The target is a DUF2922 domain-containing protein from Petrotogaceae.

Target sequence: MKRLRMKFYDPVEKKSKTISIDGVIDGLTQDDVEPVMEGLIGVLVPASSLVDEASIVETTTEEIFNLIEN

Starting nanobody binder, numbered sequentially along the chain: QVQLVESGGGLVQAGGSLRLSCTASGYTLDAILLAWYRQAPGKERELVAAILLGIGTLYADSVKGRFTISRDNTKNTVSLQMDSLKPEDTAVYYCNAYIRDRETGEGRHFWGQGTQVTVSS

Here is the predicted structure of the unmutated complex.
């Protein structure tokens, strides 16, 4: 599962806010993500916010053993 | 000029369902975000659900598993299916689109006038 993290910085409150979306597609680029982040400013995050960064987070689980197969 | 018109609101008993629709006119195909927001009396407007073009969907924690946002480009419509409704879902629901101008690249938000949803206990 891949998660997109979109980070905004608010210089007025001097704080960052992150919005995350699970289950994103492969191959997202800055051109795909940055315009969406701009559209969230003033609506989901404060109007004073700036686009900061975006990252893909992928979590994997490695099964070491499974003695009772369900 | 893009105009958004909501429909489907009304009064429903708790546990019931409603389907909201939002139809765009004057619409360009470059919509980047399509969303539903709601505002209850005395509360700030909050996100309910959004479609982020080419990326995925986003739901408020309070509605996950109960609400489904969907888009129908053939009818220029975004919908919100609301199941298992609770009195706390009572609010005015607003359709929102963030659309980028093809020539300038500048994005603008467009809002509907809102539709009332009332869930009685």
């Amino acid at each position: 599962m891949k998660r997109l993290r979109m980070k905004f910085y608010d210089p007025v409150e001097k704080k960052s806010k992150t919005i995350s979306i699970d289950g994103v597609i492969d191959g997202l680029t800055q051109d795909d993500v940055e315009p969406v982040m701009e559209g969230l400013i003033g609506v989901l995050v404060p109007a004073s916010s700036l686009v900061d960064e975006a990252s893909i987070v992928e979590t994997t689980t490695e099964e070491i053993f499974n003695l009772i197969e369900n | 000029q893009v105009q958004l018109v909501e429909s489907g609101g009304g009064l429903v008993q708790a546990g019931g369902s409603l389907r909201l629709s939002c139809t765009a006119s004057g619409y360009t195909l470059d919509a980047i975000l399509l969303a539903w927001y709601r505002q209850a009396p005395g509360k700030e407007r909050e996100l309910v659900a959004a479609i982020l073009l080419g990326i995925g969907t986003l739901y408020a924690d309070s509605v996950k598993g109960r609400f489904t946002i969907s888009r129908d480009n053939t009818k220029n419509t975004v919908s919100l299916q609301m199941d298992s409704l609770k009195p706390e879902d009572t609010a005015v629901y607003y359709c929102n689109a963030y659309i980028r101008d093809r020539e300038t690249g500048e994005g603008r938000h467009f809002w509907g006038q809102g539709t009332q949803v009332t869930v009685s206990s």

All structures and binding effects described here are computed predictions, not measurements.

Q: The binder's Leu52, in CDR2, rests on target Ile21 and Val36. Its His109, in CDR3, touches target Gly39 and Val43 and hydrogen-bonds to the Gly39 backbone. What happens with glutamine in place of Leu52 and tyrosine in place of His109?

A: The pair is predicted to weaken binding greatly, so the starting design remains the current lead. No reliable bound arrangement emerges. Polar glutamine may suit the hydrophobic patch poorly, but either change could be responsible.

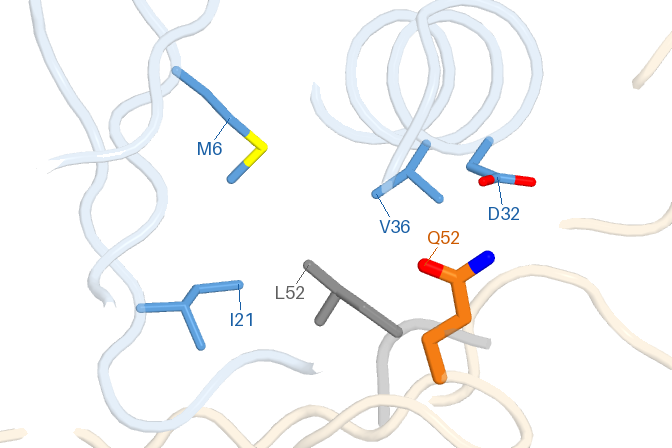
Glutamine (orange, new) in place of Leu52 (gray, old), overlaid on the earlier pose, with target Met6, Ile21, Asp32 and Val36 (blue). Throughout, dashed lines are the polar contacts of just the one model drawn; a bond that most other predictions lack is treated as absent in the text.

Q: The binder's Tyr98, in CDR3, lies against target Glu38 and Gly39. What about histidine in place of Tyr98, with isoleucine in place of Leu52 beside target Ile21 and Val36?

A: This design is expected to reduce affinity sharply. Its placement on the target is too uncertain for contacts to explain why.

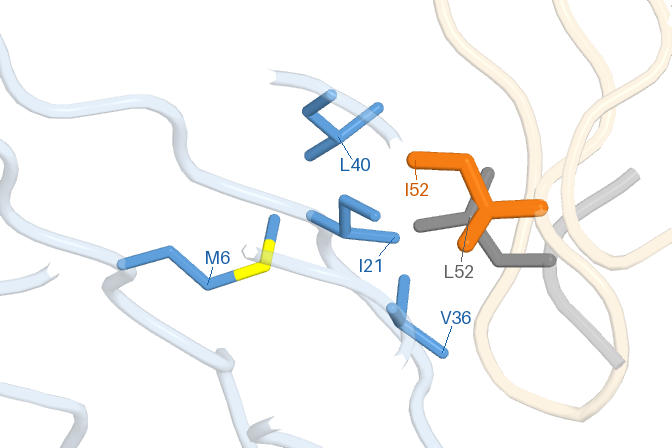
Isoleucine in place of Leu52, with target Met6, Ile21, Val36 and Leu40.

Q: The binder's Ile55, in CDR2, nestles among target Leu4, Leu28, Val33 and Val36. How does methionine in place of Ile55 fare?

A: It is predicted to destabilize the complex severely. Methionine keeps those partners and adds target Met6 and Ile21, but binder Trp111 loses target Val43. The longer, more flexible side chain may fit less snugly despite touching more.

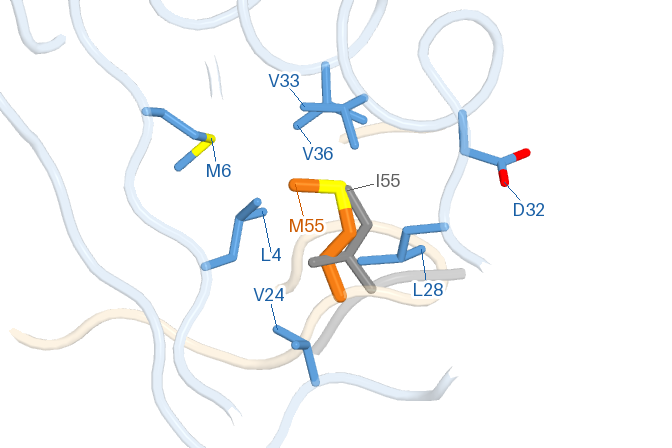
Methionine in place of Ile55, with target Leu4, Met6, Leu28, Val33 and Val36.

Q: The binder's Leu53, in CDR2, grazes target Val36, while its His109 meets target Gly39 and Val43. What follows from phenylalanine in place of Leu53 and tyrosine in place of His109?

A: Together they are predicted to weaken binding greatly. Phenylalanine stays marginal, while tyrosine hydrogen-bonds to the target backbone at Glu38, Gly39 and Ile41. Binder Leu58 gains target Ile21, but binder Leu33 loses target Val36 and Gly39, and binder Trp111 loses target Val43. The added bonds may not repay the disturbed packing.

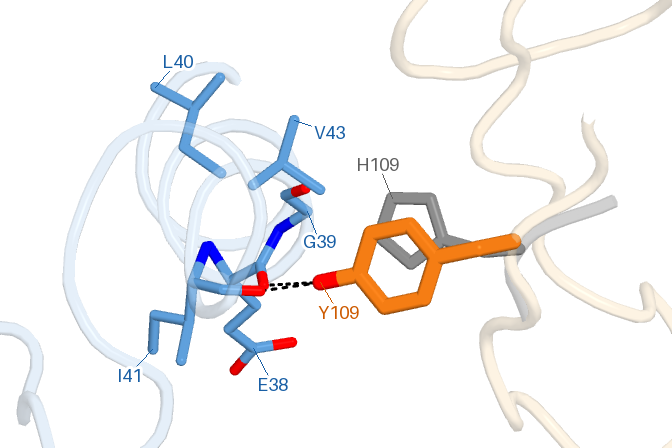
Tyrosine in place of His109, with target Glu38, Gly39, Leu40, Ile41 and Val43.

Q: The binder's Ile32, in CDR1, touches Pro35 and Val36 on a target helix. What does tryptophan in place of Ile32 do?

A: The change is expected to enhance affinity, and this design becomes the current lead. Tryptophan settles on target Pro35 alone. Broad aromatic rings often pair well with proline, which may explain the gain.

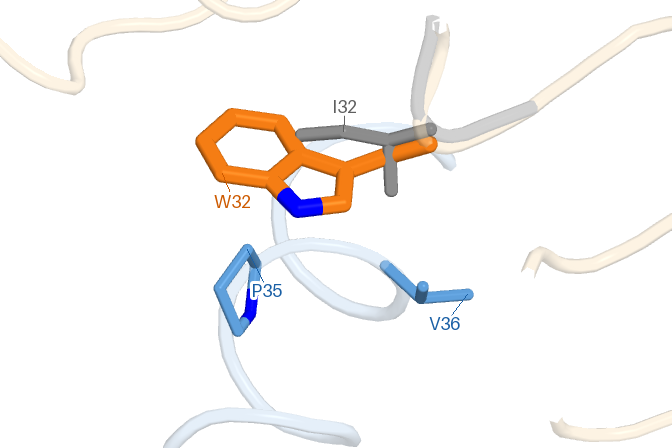
Tryptophan in place of Ile32, with target Pro35 and Val36.

Q: The binder's Leu33, in CDR1, covers target Val36, Gly39 and Leu40, and its Leu53 skims that same valine. What about isoleucine in place of Leu33 and arginine in place of Leu53?

A: The pair is predicted to stabilize the complex, and both changes carry forward. Isoleucine keeps the same partners, while arginine only brushes target Asp32 and Val36. Binder Arg100 gains a salt bridge to target Glu38, and binder Leu52 loses touch with target Met6. A better hydrophobic fit or positive charge near the acidic helix could help, but the two effects cannot be separated.

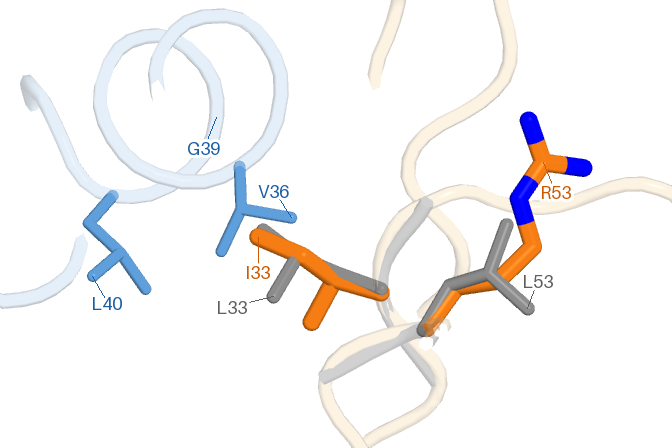
Isoleucine in place of Leu33 and arginine in place of Leu53, with target Val36, Gly39 and Leu40.

Q: The binder's Tyr98 still lies on target Glu38 and Gly39. What does histidine in place of Tyr98 do alone?

A: It is expected to reduce affinity, so tyrosine stays. Histidine retains only target Gly39, and binder Arg100 loses its salt bridge. The smaller ring probably covers this stretch of helix less well.

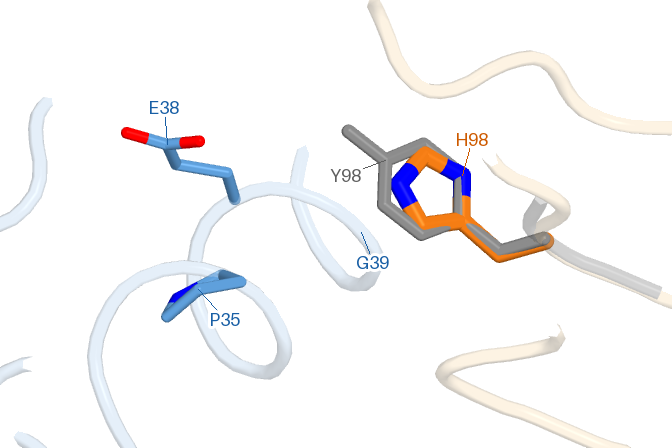
Histidine in place of Tyr98, with target Pro35, Glu38 and Gly39.

Q: The binder's Leu58, in CDR2, leans on Ile19 and Ile21 of a target strand. What comes of glutamine in place of Leu58, plus tryptophan in place of Tyr98 over target Glu38 and Gly39?

A: This design is predicted to destabilize the complex greatly. Glutamine hydrogen-bonds to the target's Ser20 backbone and keeps Ile21, but loses Ile19. Tryptophan keeps tyrosine's partners and bonds to the target's Pro35 backbone. Lost hydrophobic contact or excess bulk may outweigh the new bonds.

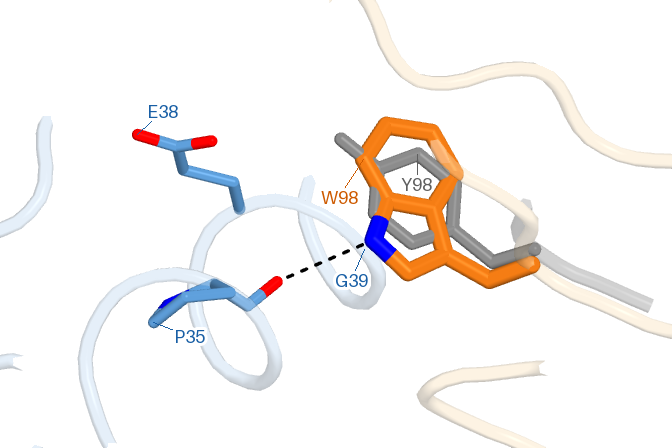
Tryptophan in place of Tyr98, with target Pro35, Glu38 and Gly39.

Q: At those same strand and helix contacts, what about isoleucine in place of Leu58 and alanine in place of Tyr98?

A: A large reduction in affinity is expected. Isoleucine holds target Ile21 without Ile19, and alanine scarcely reaches target Gly39. Although binder Tyr37 gains target Leu44, thinner packing at the two changed sites is the likely cost.

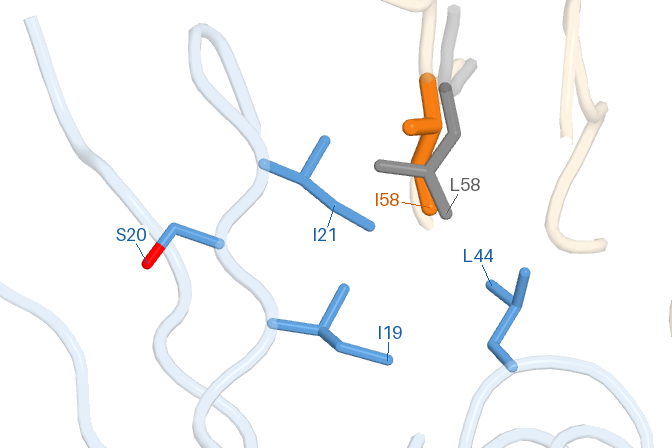
Isoleucine in place of Leu58, with target Ile19, Ser20, Ile21 and Leu44.

Q: The binder's Arg100, in CDR3, forms a salt bridge with target Glu38. What happens with isoleucine in place of Arg100?

A: Predicted binding is essentially unchanged, and the current lead keeps arginine. Isoleucine trades the bridge for contact with target Pro35. The two interactions may be of similar worth, or both may matter little.

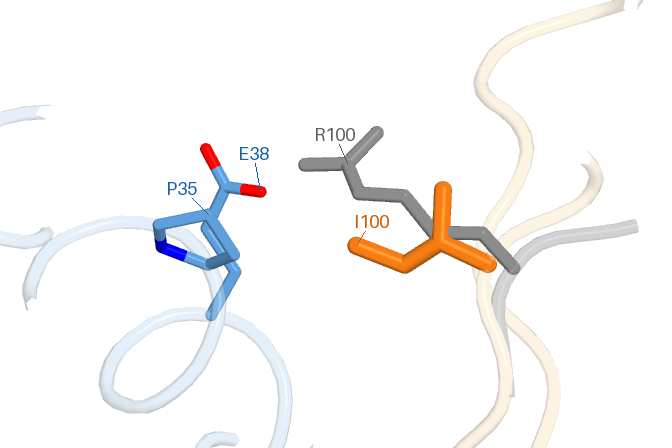
Isoleucine in place of Arg100, with target Pro35 and Glu38.

Q: The binder's Thr57, in CDR2, makes glancing contact with target Ile21. How does valine in place of Thr57 fare?

A: Affinity is expected to stay about the same, and the change is not kept. The similarly sized valine also just skims target Ile21, so exchanging a hydroxyl for a methyl probably alters little at the interface.

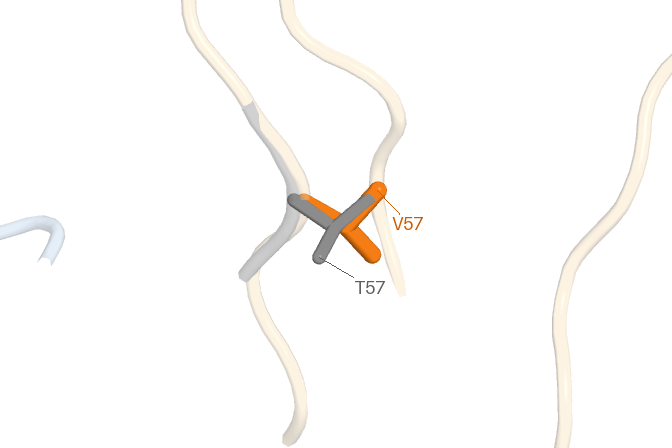
Valine in place of Thr57, with no target residue near enough to be drawn.

Q: The binder's Ile55 now contacts target Leu4, Ile21, Val33 and Val36. What does serine in place of Ile55 do?

A: It is predicted to weaken binding drastically. Serine gives up those contacts and merely grazes target Gly23 and Ile25. A small polar side chain presumably cannot fill this hydrophobic site.

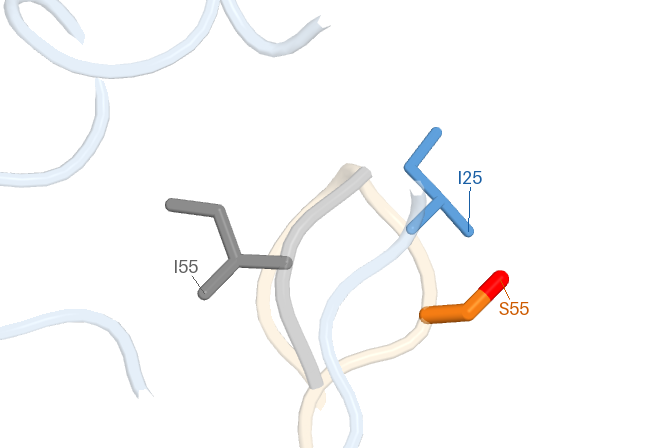
Serine in place of Ile55, with the earlier binder overlaid on the new pose, and target Ile25.

Q: The binder's Gly54, in CDR2, hardly reaches target Ile25 and Leu28, and its Gly107, in CDR3, has no consistent target partner. What about leucine in place of Gly54 and serine in place of Gly107?

A: The pair is predicted to strengthen binding, and both changes join the current lead. Leucine lies against target Asp32, serine finds no lasting contact, and binder Arg100 loses its salt bridge. Leucine's added surface is a plausible cause, though replacing either glycine could also stiffen a loop.

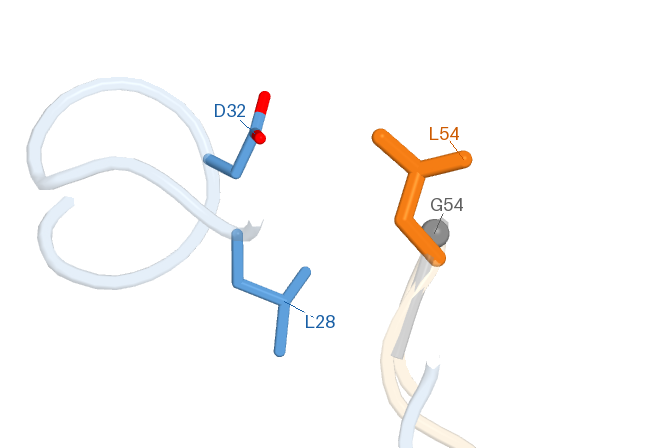
Leucine in place of Gly54, with target Leu28 and Asp32.

Q: In the current lead, Trp32 touches target Pro35 and Val36, and Leu54 touches target Asp32. What follows from proline in place of Trp32 and glycine in place of Leu54?

A: These changes are predicted to destabilize the complex severely. Proline keeps both partners, but glycine only brushes target Leu28. Binder Tyr37, Ile55 and His109 lose target Val43, Leu28 and Gly39, respectively, as packing partners. Such scattered losses suggest that the whole binder sits differently.

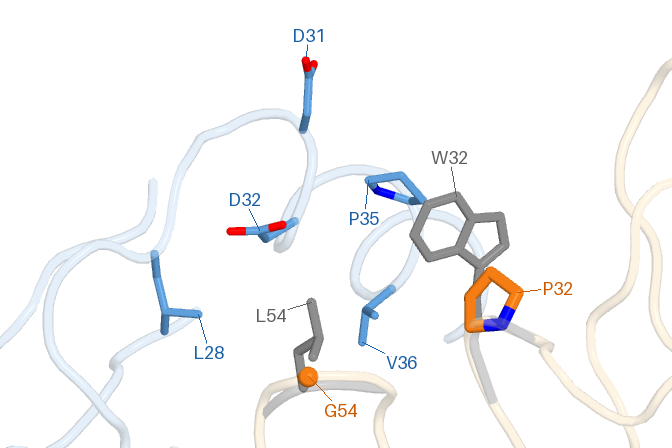
Proline in place of Trp32 and glycine in place of Leu54, with target Leu28, Asp31, Asp32, Pro35 and Val36.

Q: The binder's Glu106, in CDR3, makes no stable target contact. What if isoleucine in place of Glu106 accompanies proline in place of Trp32, over target Pro35 and Val36?

A: This design is expected to reduce affinity. Proline again keeps both partners, isoleucine finds none, and binder Trp111 loses target Val43. Proline may be too small to substitute for the aromatic face. The milder loss than in the previous design hints that binder Leu54 helps, although position 106 also differs.

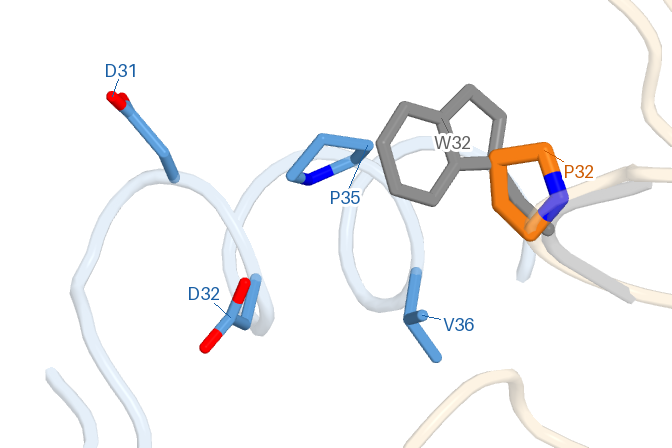
Proline in place of Trp32, with target Asp31, Asp32, Pro35 and Val36.

Q: The binder's Leu52 and Ile55 share target Ile21 and Val36, and Ile55 also reaches target Leu4, Leu28 and Val33. What about valine in place of Leu52 and leucine in place of Ile55?

A: The pair is predicted to weaken binding greatly, so the current lead stands. Valine keeps its site's partners, and leucine loses only target Val33. That hardly explains so large an effect, but side-chain length and branching may matter here.

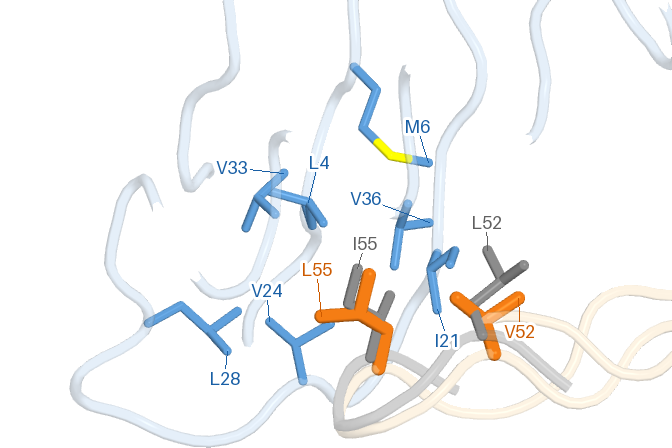
Leucine in place of Ile55 and valine in place of Leu52, with target Leu4, Ile21, Leu28, Val33 and Val36.

The best design overall carries Trp32, Ile33, Arg53, Leu54 and Ser107, which together are expected to enhance affinity greatly over the start.

Final sequence: QVQLVESGGGLVQAGGSLRLSCTASGYTLDAWILAWYRQAPGKERELVAAILRLIGTLYADSVKGRFTISRDNTKNTVSLQMDSLKPEDTAVYYCNAYIRDRETGESRHFWGQGTQVTVSS

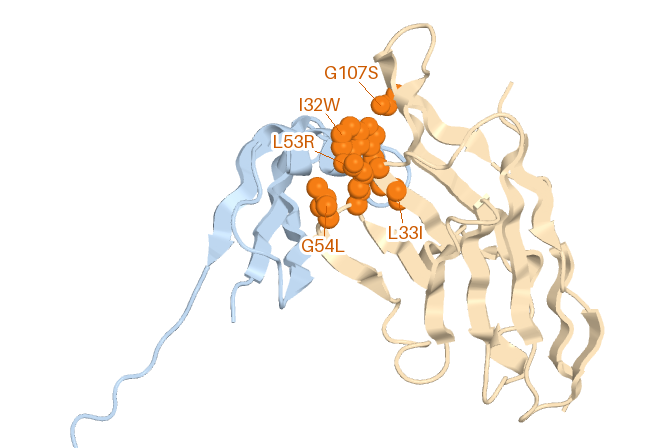
The final complex, with the target pale blue, the binder pale orange and side chains that differ from the start as orange spheres.

The predictions favor a binder that fits hydrophobic side chains closely against the target's helix and neighboring strands. Along the helix, they favor tryptophan at binder position 32 over target Pro35, an aliphatic residue at 33 against target Val36 and Leu40, and tyrosine at 98 over target Glu38 and Gly39. In CDR2, they favor isoleucine at 55 over methionine or serine. They also support leucines at 52, 54 and 58 and arginine at 53, although that evidence comes from paired changes. Binder His109 supplies a backbone hydrogen bond to target Gly39, while the binder's framework residues Tyr37, Leu47 and Trp111 cover the target loop at Val43 and Leu44.

Binder positions 57 and 100 appear tolerant, and the salt bridge to target Glu38 seems dispensable. The predictions disfavor shrinking the aromatics at binder positions 32 and 98, reshaping the side chains at 52, 55 and 58 or making them polar, and adding hydrogen bonds at the expense of existing packing.